Q: The target is a bacterial RING-type domain-containing protein: MRNTCEKCNKKLQNSSVSYICIHECTFCDKCSENAMYICPNCGGELVKRPRGKEHSLSCSLSLS

The starting nanobody, numbered sequentially, is: QVQLQESGGGLVQAGGSLRLSCAASGNLSYILAEGWYRQAPGKERELVAGIAEYDRLIYADSVKGRFTISRDNAKNTVYLQMNSLKPEDTAVYYCAVIKIIDIRHIRLEFYWGQGTQVTVSS

Structure prediction before any mutation:
Amino acid sequence: MRNTCEKCNKKLQNSSVSYICIHECTFCDKCSENAMYICPNCGGELVKRPRGKEHSLSCSLSLS
Amino acid sequence: QVQLQESGGGLVQAGGSLRLSCAASGNLSYILAEGWYRQAPGKERELVAGIAEYDRLIYADSVKGRFTISRDNAKNTVYLQMNSLKPEDTAVYYCAVIKIIDIRHIRLEFYWGQGTQVTVSS
């Protein structure tokens, strides 16, 4: 996952609110709102990307 | 080329209401979003409200429940109804659109109006 906003260079933690386009360009909450949730690179929509715990590096799959 | 003309600004007492209008003309093809921004002295311009593709409505947290954005497609006009105004709402309000200006290379551009002053006295 990207950890930096492409517009303002703000660092993004796993718990940060951030947005991505279909090409995975990544923007912080403030920059995304200011762009009306339109990706400045492709014109496509920006959607909220999933937030995670700050110490989680990968998902564990449990077979039950 | 899009030309945007704002109107409806002015002086109002706290708790009052104003309705801003933004008439758009020129090349209105490939508009992706339309909205209102504001800028107080010494502050960055911030989004107030917007209408994006798929009729998505966007409001800044500070104005939710007080401001309403709407559009009259027949008149190419976007409105901002501002109720329960506070002194903190004092700013120059700008109408804006985002449109594609080169479909071959996907270039986007903001177009801005000249701004209208809104002053809310306490």

A: All structures and binding outcomes here are computed, not measured.

Q: Is the nanobody with Leu108Ile+Phe110Gln predicted to bind worse than the start?

A: No, better, so it becomes the current lead. In CDR3, branched Ile108 trades the target's Pro40 for Cys42 and keeps Gly43. Gln110, like the phenylalanine, only grazes the target. Either change could be responsible.

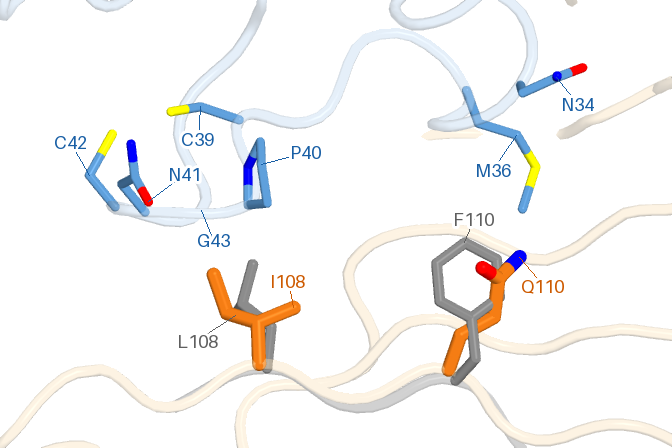
Leu108Ile+Phe110Gln near target Asn34, Met36 and Pro40 to Gly43, with old side chains gray, new ones orange and target residues blue. Here and below, any dashes link polar atoms that lie close in one sampled model; a bond that most other predictions lack is treated as absent in the text.

Q: Does Ile98Leu+Ile108His improve predicted binding over the current lead?

A: No, it declines sharply, with no reliable pose. The binder's Ile98 packs against target Met36 and Ile38, so reshaping it while making position 108 polar may disturb two hydrophobic contacts at once.

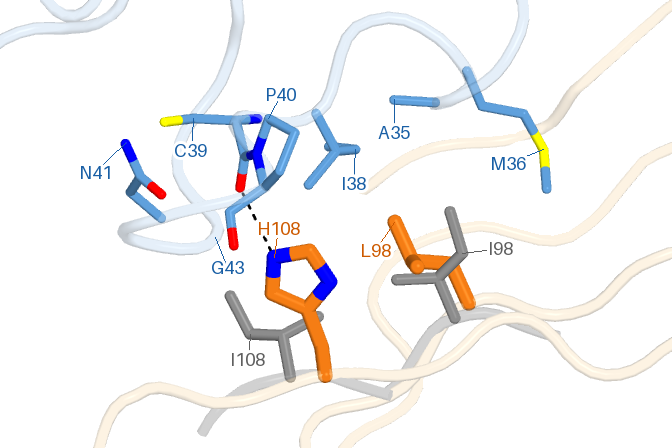
Ile98Leu+Ile108His near target Met36, Ile38 and Pro40.

Q: Is Ala33Tyr+Ile108Glu worth trying?

A: Probably not; predicted binding falls steeply, and the pose is uncertain. Tyrosine may crowd target Met36, where CDR1's small Ala33 sits, and glutamate brings charge to the uncharged Cys42 and Gly43.

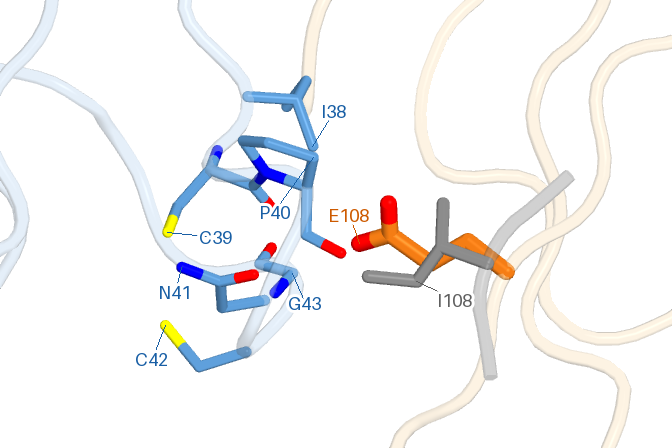
Ile108Glu laid onto the earlier pose, near target Pro40, Cys42 and Gly43.

Q: Is Ile106Thr+Ile108Phe predicted to bind worse?

A: Yes, and the pose shifts. Both CDR3 residues leave target Cys42: Thr106 meets Phe27 and hydrogen-bonds to Asn41, while bulky Phe108 reaches Lys7, Ala35 and Pro40. The binder's Ile58 loses target Met36 and Tyr37, which the new contacts apparently cannot offset.

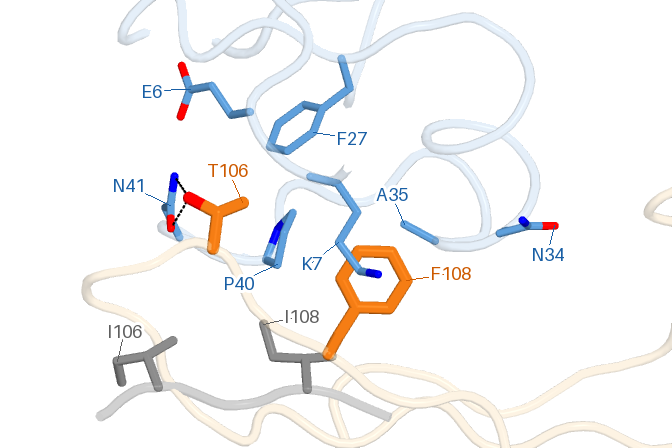
Ile106Thr+Ile108Phe near target Lys7, Phe27, Pro40 and Asn41, with the old binder laid onto the new pose.

Q: Does Glu34Val+Ile106Ser improve predicted binding?

A: No, it is on a par, and the lead stays. Binder position 34 only brushes target Met36 either way. Ser106 gives up packing on target Cys42, suggesting that contact is dispensable.

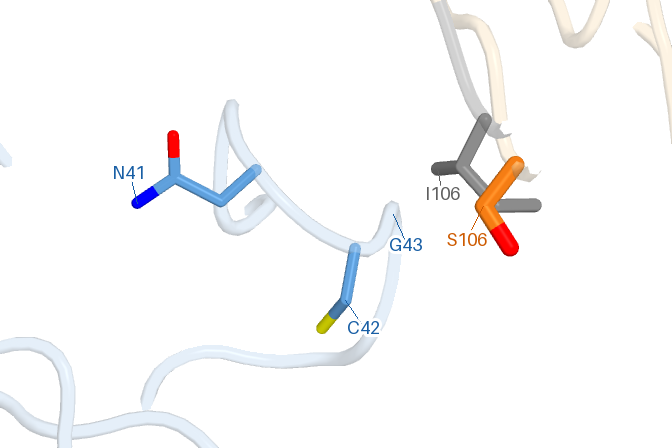
Ile106Ser near target Asn41, Cys42 and Gly43.

Q: Is Glu34Ser+Ile98Leu+Ile108Ser worthwhile?

A: Probably not; a large drop is predicted, without a dependable pose. Serine offers little to replace Ile108's packing on target Cys42 and Gly43, though the recurring Ile98Leu is also a suspect.

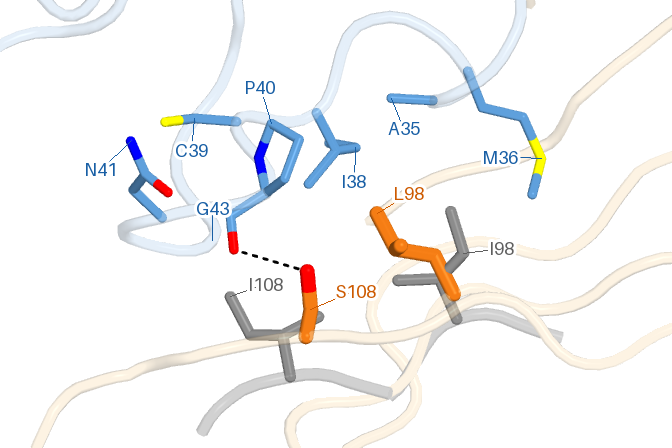
Ile98Leu+Ile108Ser near target Met36, Ile38 and Gly43.

Q: Is Gly35Phe+Gly50Ser+Arg56Gly expected to bind worse?

A: Yes, far worse, with no trustworthy pose. Both binder glycines border target Met36 and may leave it necessary room. CDR2's Arg56 only skims the target in this lead.

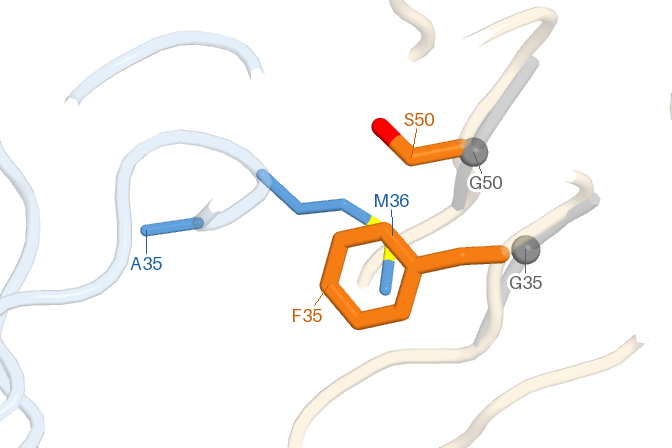
Gly35Phe+Gly50Ser laid onto the earlier pose, near target Ala35 and Met36.

Q: Does Arg56Gln+Ile58Tyr+Ile98Thr improve predicted binding?

A: No, it is level, so the lead stands. Gln56 remains peripheral. Tyr58 and Thr98 lose target Met36 but keep Tyr37 and Ile38, respectively. New hydrogen bonds from the binder's framework Tyr37 to the backbone of target Glu33 and Met36 may compensate.

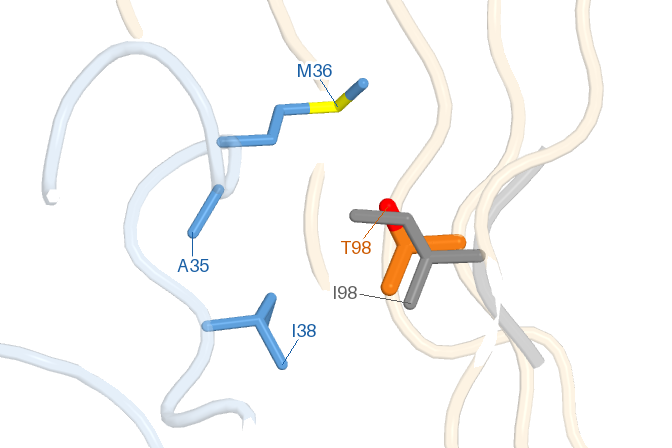
Ile98Thr near target Ala35, Met36 and Ile38.

Q: Is Ala33Gly+Glu53Leu worth making?

A: Probably, yes. A gain is predicted, and this becomes the lead. Gly33 loosens contact with target Met36, but CDR2's Leu53 packs on Ile38, Gly44 and Glu45, where glutamate had no steady contact. Binder Ala52, Tyr54 and Arg56 gain packing too. Removing a negative charge near target Glu45 plausibly helps.

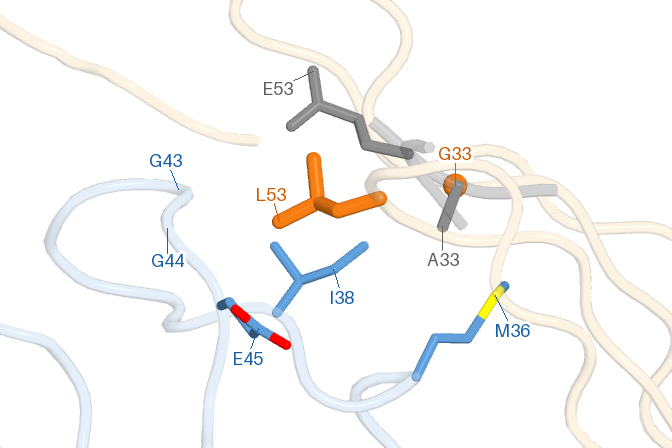
Ala33Gly+Glu53Leu near target Met36, Ile38, Gly44 and Glu45.

Q: Is Gly50Asp+Tyr54Phe+Arg56Phe predicted to be worse than this new lead?

A: Yes, much worse, and no pose is convincing. Aspartate puts charge beside the target's hydrophobic Met36, while the other changes alter CDR2 residues resting on target Glu45 and Tyr37.

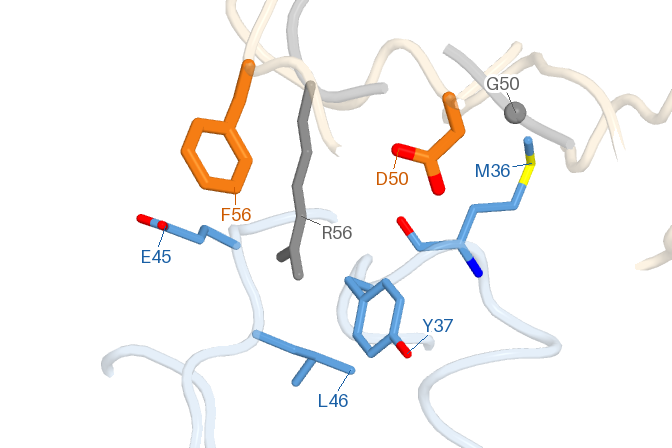
Gly50Asp+Arg56Phe near target Met36, Tyr37 and Glu45.

Q: Does Ile51Val+Arg56His+Ile108Leu improve predicted binding?

A: No, it declines. Val51 loses a faint touch on target Met36, His56 leaves target Tyr37, and Leu108 keeps Pro40 and Gly43 but drops Cys42. Binder Tyr37 and Ala52 also release Met36, so the damage may be spread out.

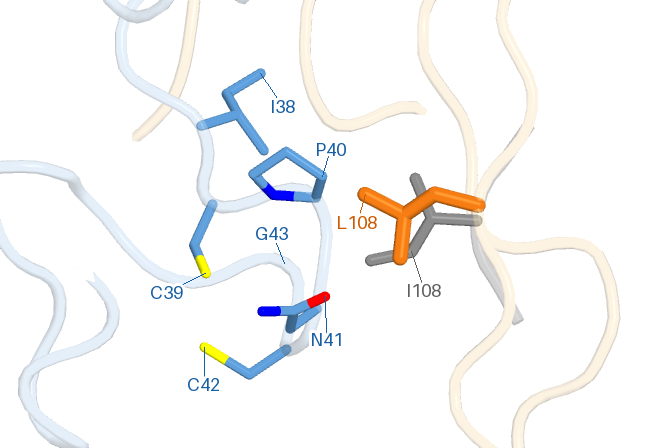
Ile108Leu near target Pro40, Cys42 and Gly43.

Q: Is Arg56Phe+Ala96Val worth a try?

A: Probably not; binding is predicted to fall. CDR3's Val96 packs on target Met36, which alanine only brushed, but Phe56 moves from target Tyr37 to Ile38, Gly44 and Glu45. The pose shifts, costing binder Leu32 its contact with Gly43 and Ala52 its contact with Met36.

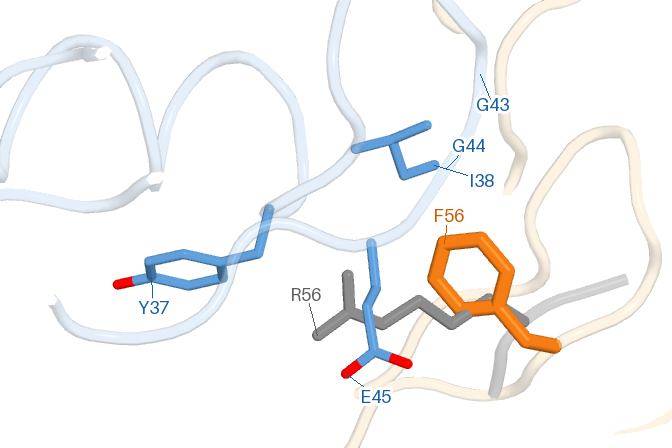
Arg56Phe near target Tyr37, Ile38 and Glu45, with the old binder laid onto the new pose.

Q: Is Ala52Phe+Ile98Phe+Gln110Met expected to bind worse?

A: Yes, far worse, with no credible pose. Binder Ala52 and Ile98 both pack on target Met36 and Ile38, and two aromatic rings probably overfill that space. Gln110 has little contact to lose.

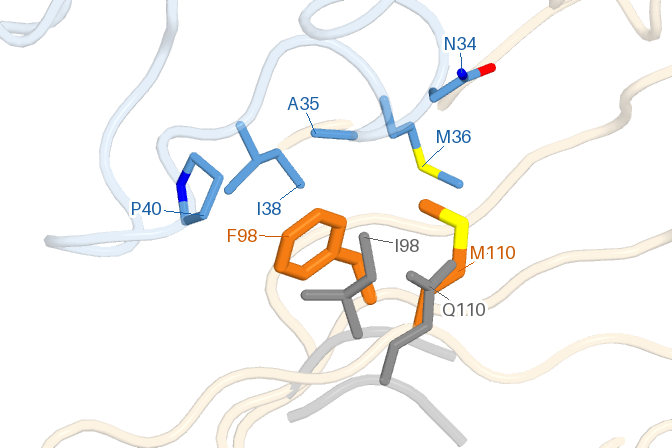
Ile98Phe+Gln110Met near target Asn34, Met36 and Ile38.

Q: Does Leu32Phe+Arg56Gly improve predicted binding?

A: No, it declines steeply. CDR1's Phe32 keeps target Gly43 but loses Ile38, and Gly56 loses target Tyr37. Binder residues 52 to 54 also shed contacts, suggesting that CDR2 loosens despite new framework hydrogen bonds.

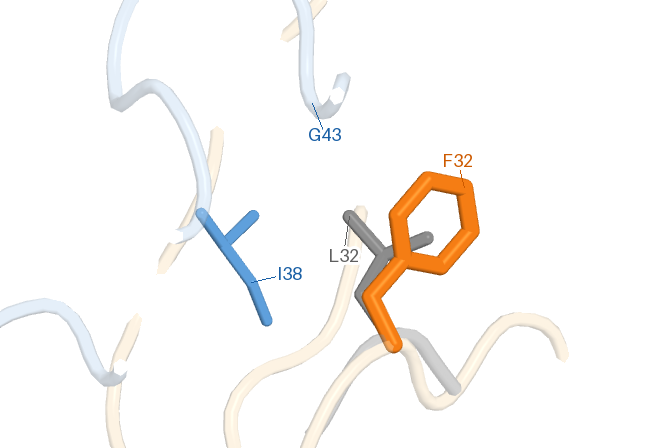
Leu32Phe near target Ile38 and Gly43.

Q: Is Tyr30Asn+Ala52Ile+Ile103Val worthwhile?

A: Probably, yes; with a predicted gain, it takes the lead. Ile52 adds target Tyr37 to alanine's Met36 and Ile38 contacts, and binder Tyr37 gains backbone hydrogen bonds, although Leu53, Arg56 and Ile58 lose some packing. Binder positions 30 and 103 make no steady contact, so better filling at 52 is the likeliest explanation.

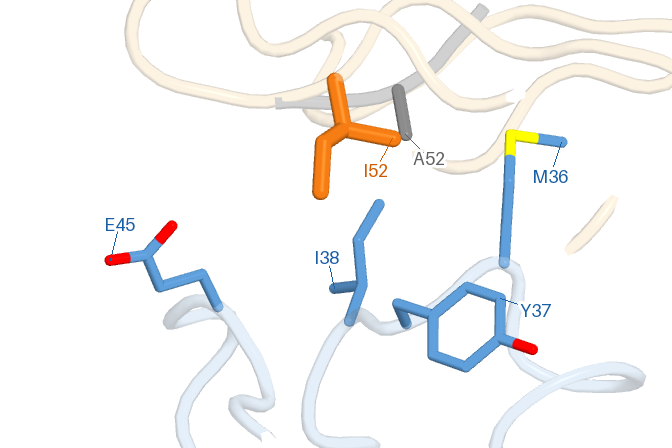
Ala52Ile near target Met36, Tyr37 and Ile38.

Q: Is Ser29Arg+Ala96Val+Ile106Pro predicted to be worse?

A: No, better, and it becomes the lead. Val96 packs on target Met36, this time with Arg56 retained, and binder Ile108 gains packing on Gly43. Pro106 leaves target Cys42, and position 29 stays off the interface. Valine's extra hydrophobic surface may help, but it is not tested alone.

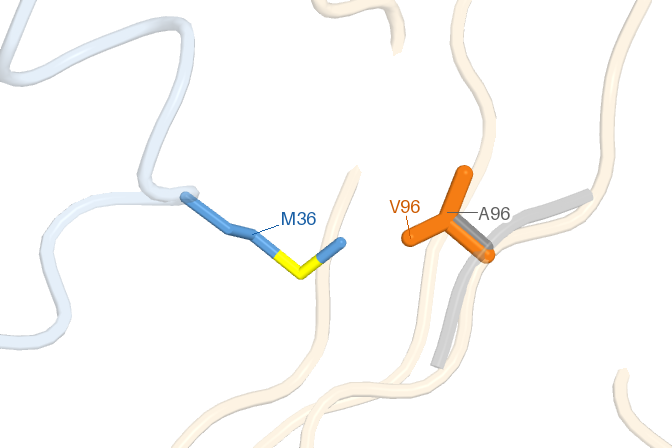
Ala96Val beside target Met36.

Q: Does Gly35Val+Ile58Met+Gln110Asn improve predicted binding?

A: No, it falls sharply, leaving no reliable pose. Valine may crowd target Met36, methionine alters the packing on target Tyr37, and asparagine may be too short for Gln110's hydrogen bond to the target's Asn34 backbone.

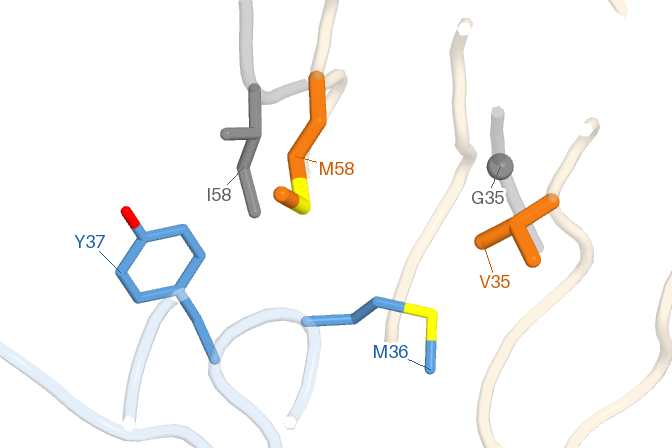
Gly35Val+Ile58Met laid out near target Met36 and Tyr37.

Q: Which design is best overall?

A: The lead that adds Ser29Arg+Ala96Val+Ile106Pro to Leu108Ile+Phe110Gln, Ala33Gly+Glu53Leu and Tyr30Asn+Ala52Ile+Ile103Val. It has a confidently modelled interface and is predicted to bind far better than the start: QVQLQESGGGLVQAGGSLRLSCAASGNLRNILGEGWYRQAPGKERELVAGIILYDRLIYADSVKGRFTISRDNAKNTVYLQMNSLKPEDTAVYYCVVIKIIDVRHPRIEQYWGQGTQVTVSS

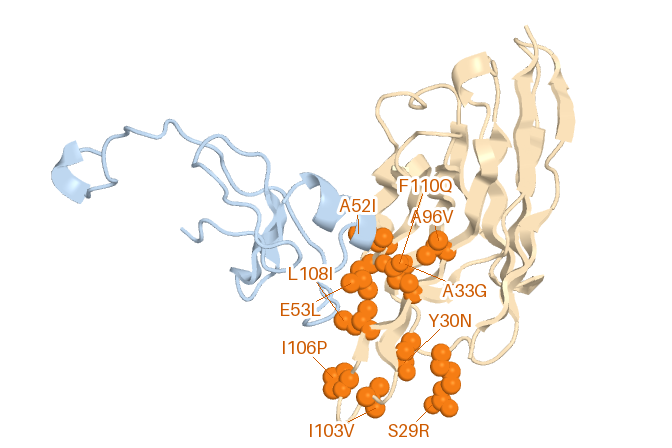
The whole final complex, target pale blue and binder pale orange, with side chains that differ from the start as orange spheres.

Q: What does this target want from a binder?

A: The predictions favor aliphatic packing around the target's Met36, Tyr37 and Ile38, supplied by binder Leu32, Leu47, Ile52, Ile58, Val96 and Ile98. Binder Leu53 and Ile108 extend that cover over the loop from Pro40 to Gly44.

Polar contacts surround this core. Binder Tyr37 and Gln110 hydrogen-bond to the target's backbone, while binder Glu44 and Arg56 form salt bridges with target Lys30 and Glu45, respectively. Binder position 106 is comparatively forgiving.

The predictions disfavor designs that enlarge the binder's Gly35 or Gly50, place aromatic rings at 32, 33, 52, 98 or 108, make 108 polar, or put glycine or phenylalanine at 56. Because changes always come in groups, these are patterns rather than isolated effects.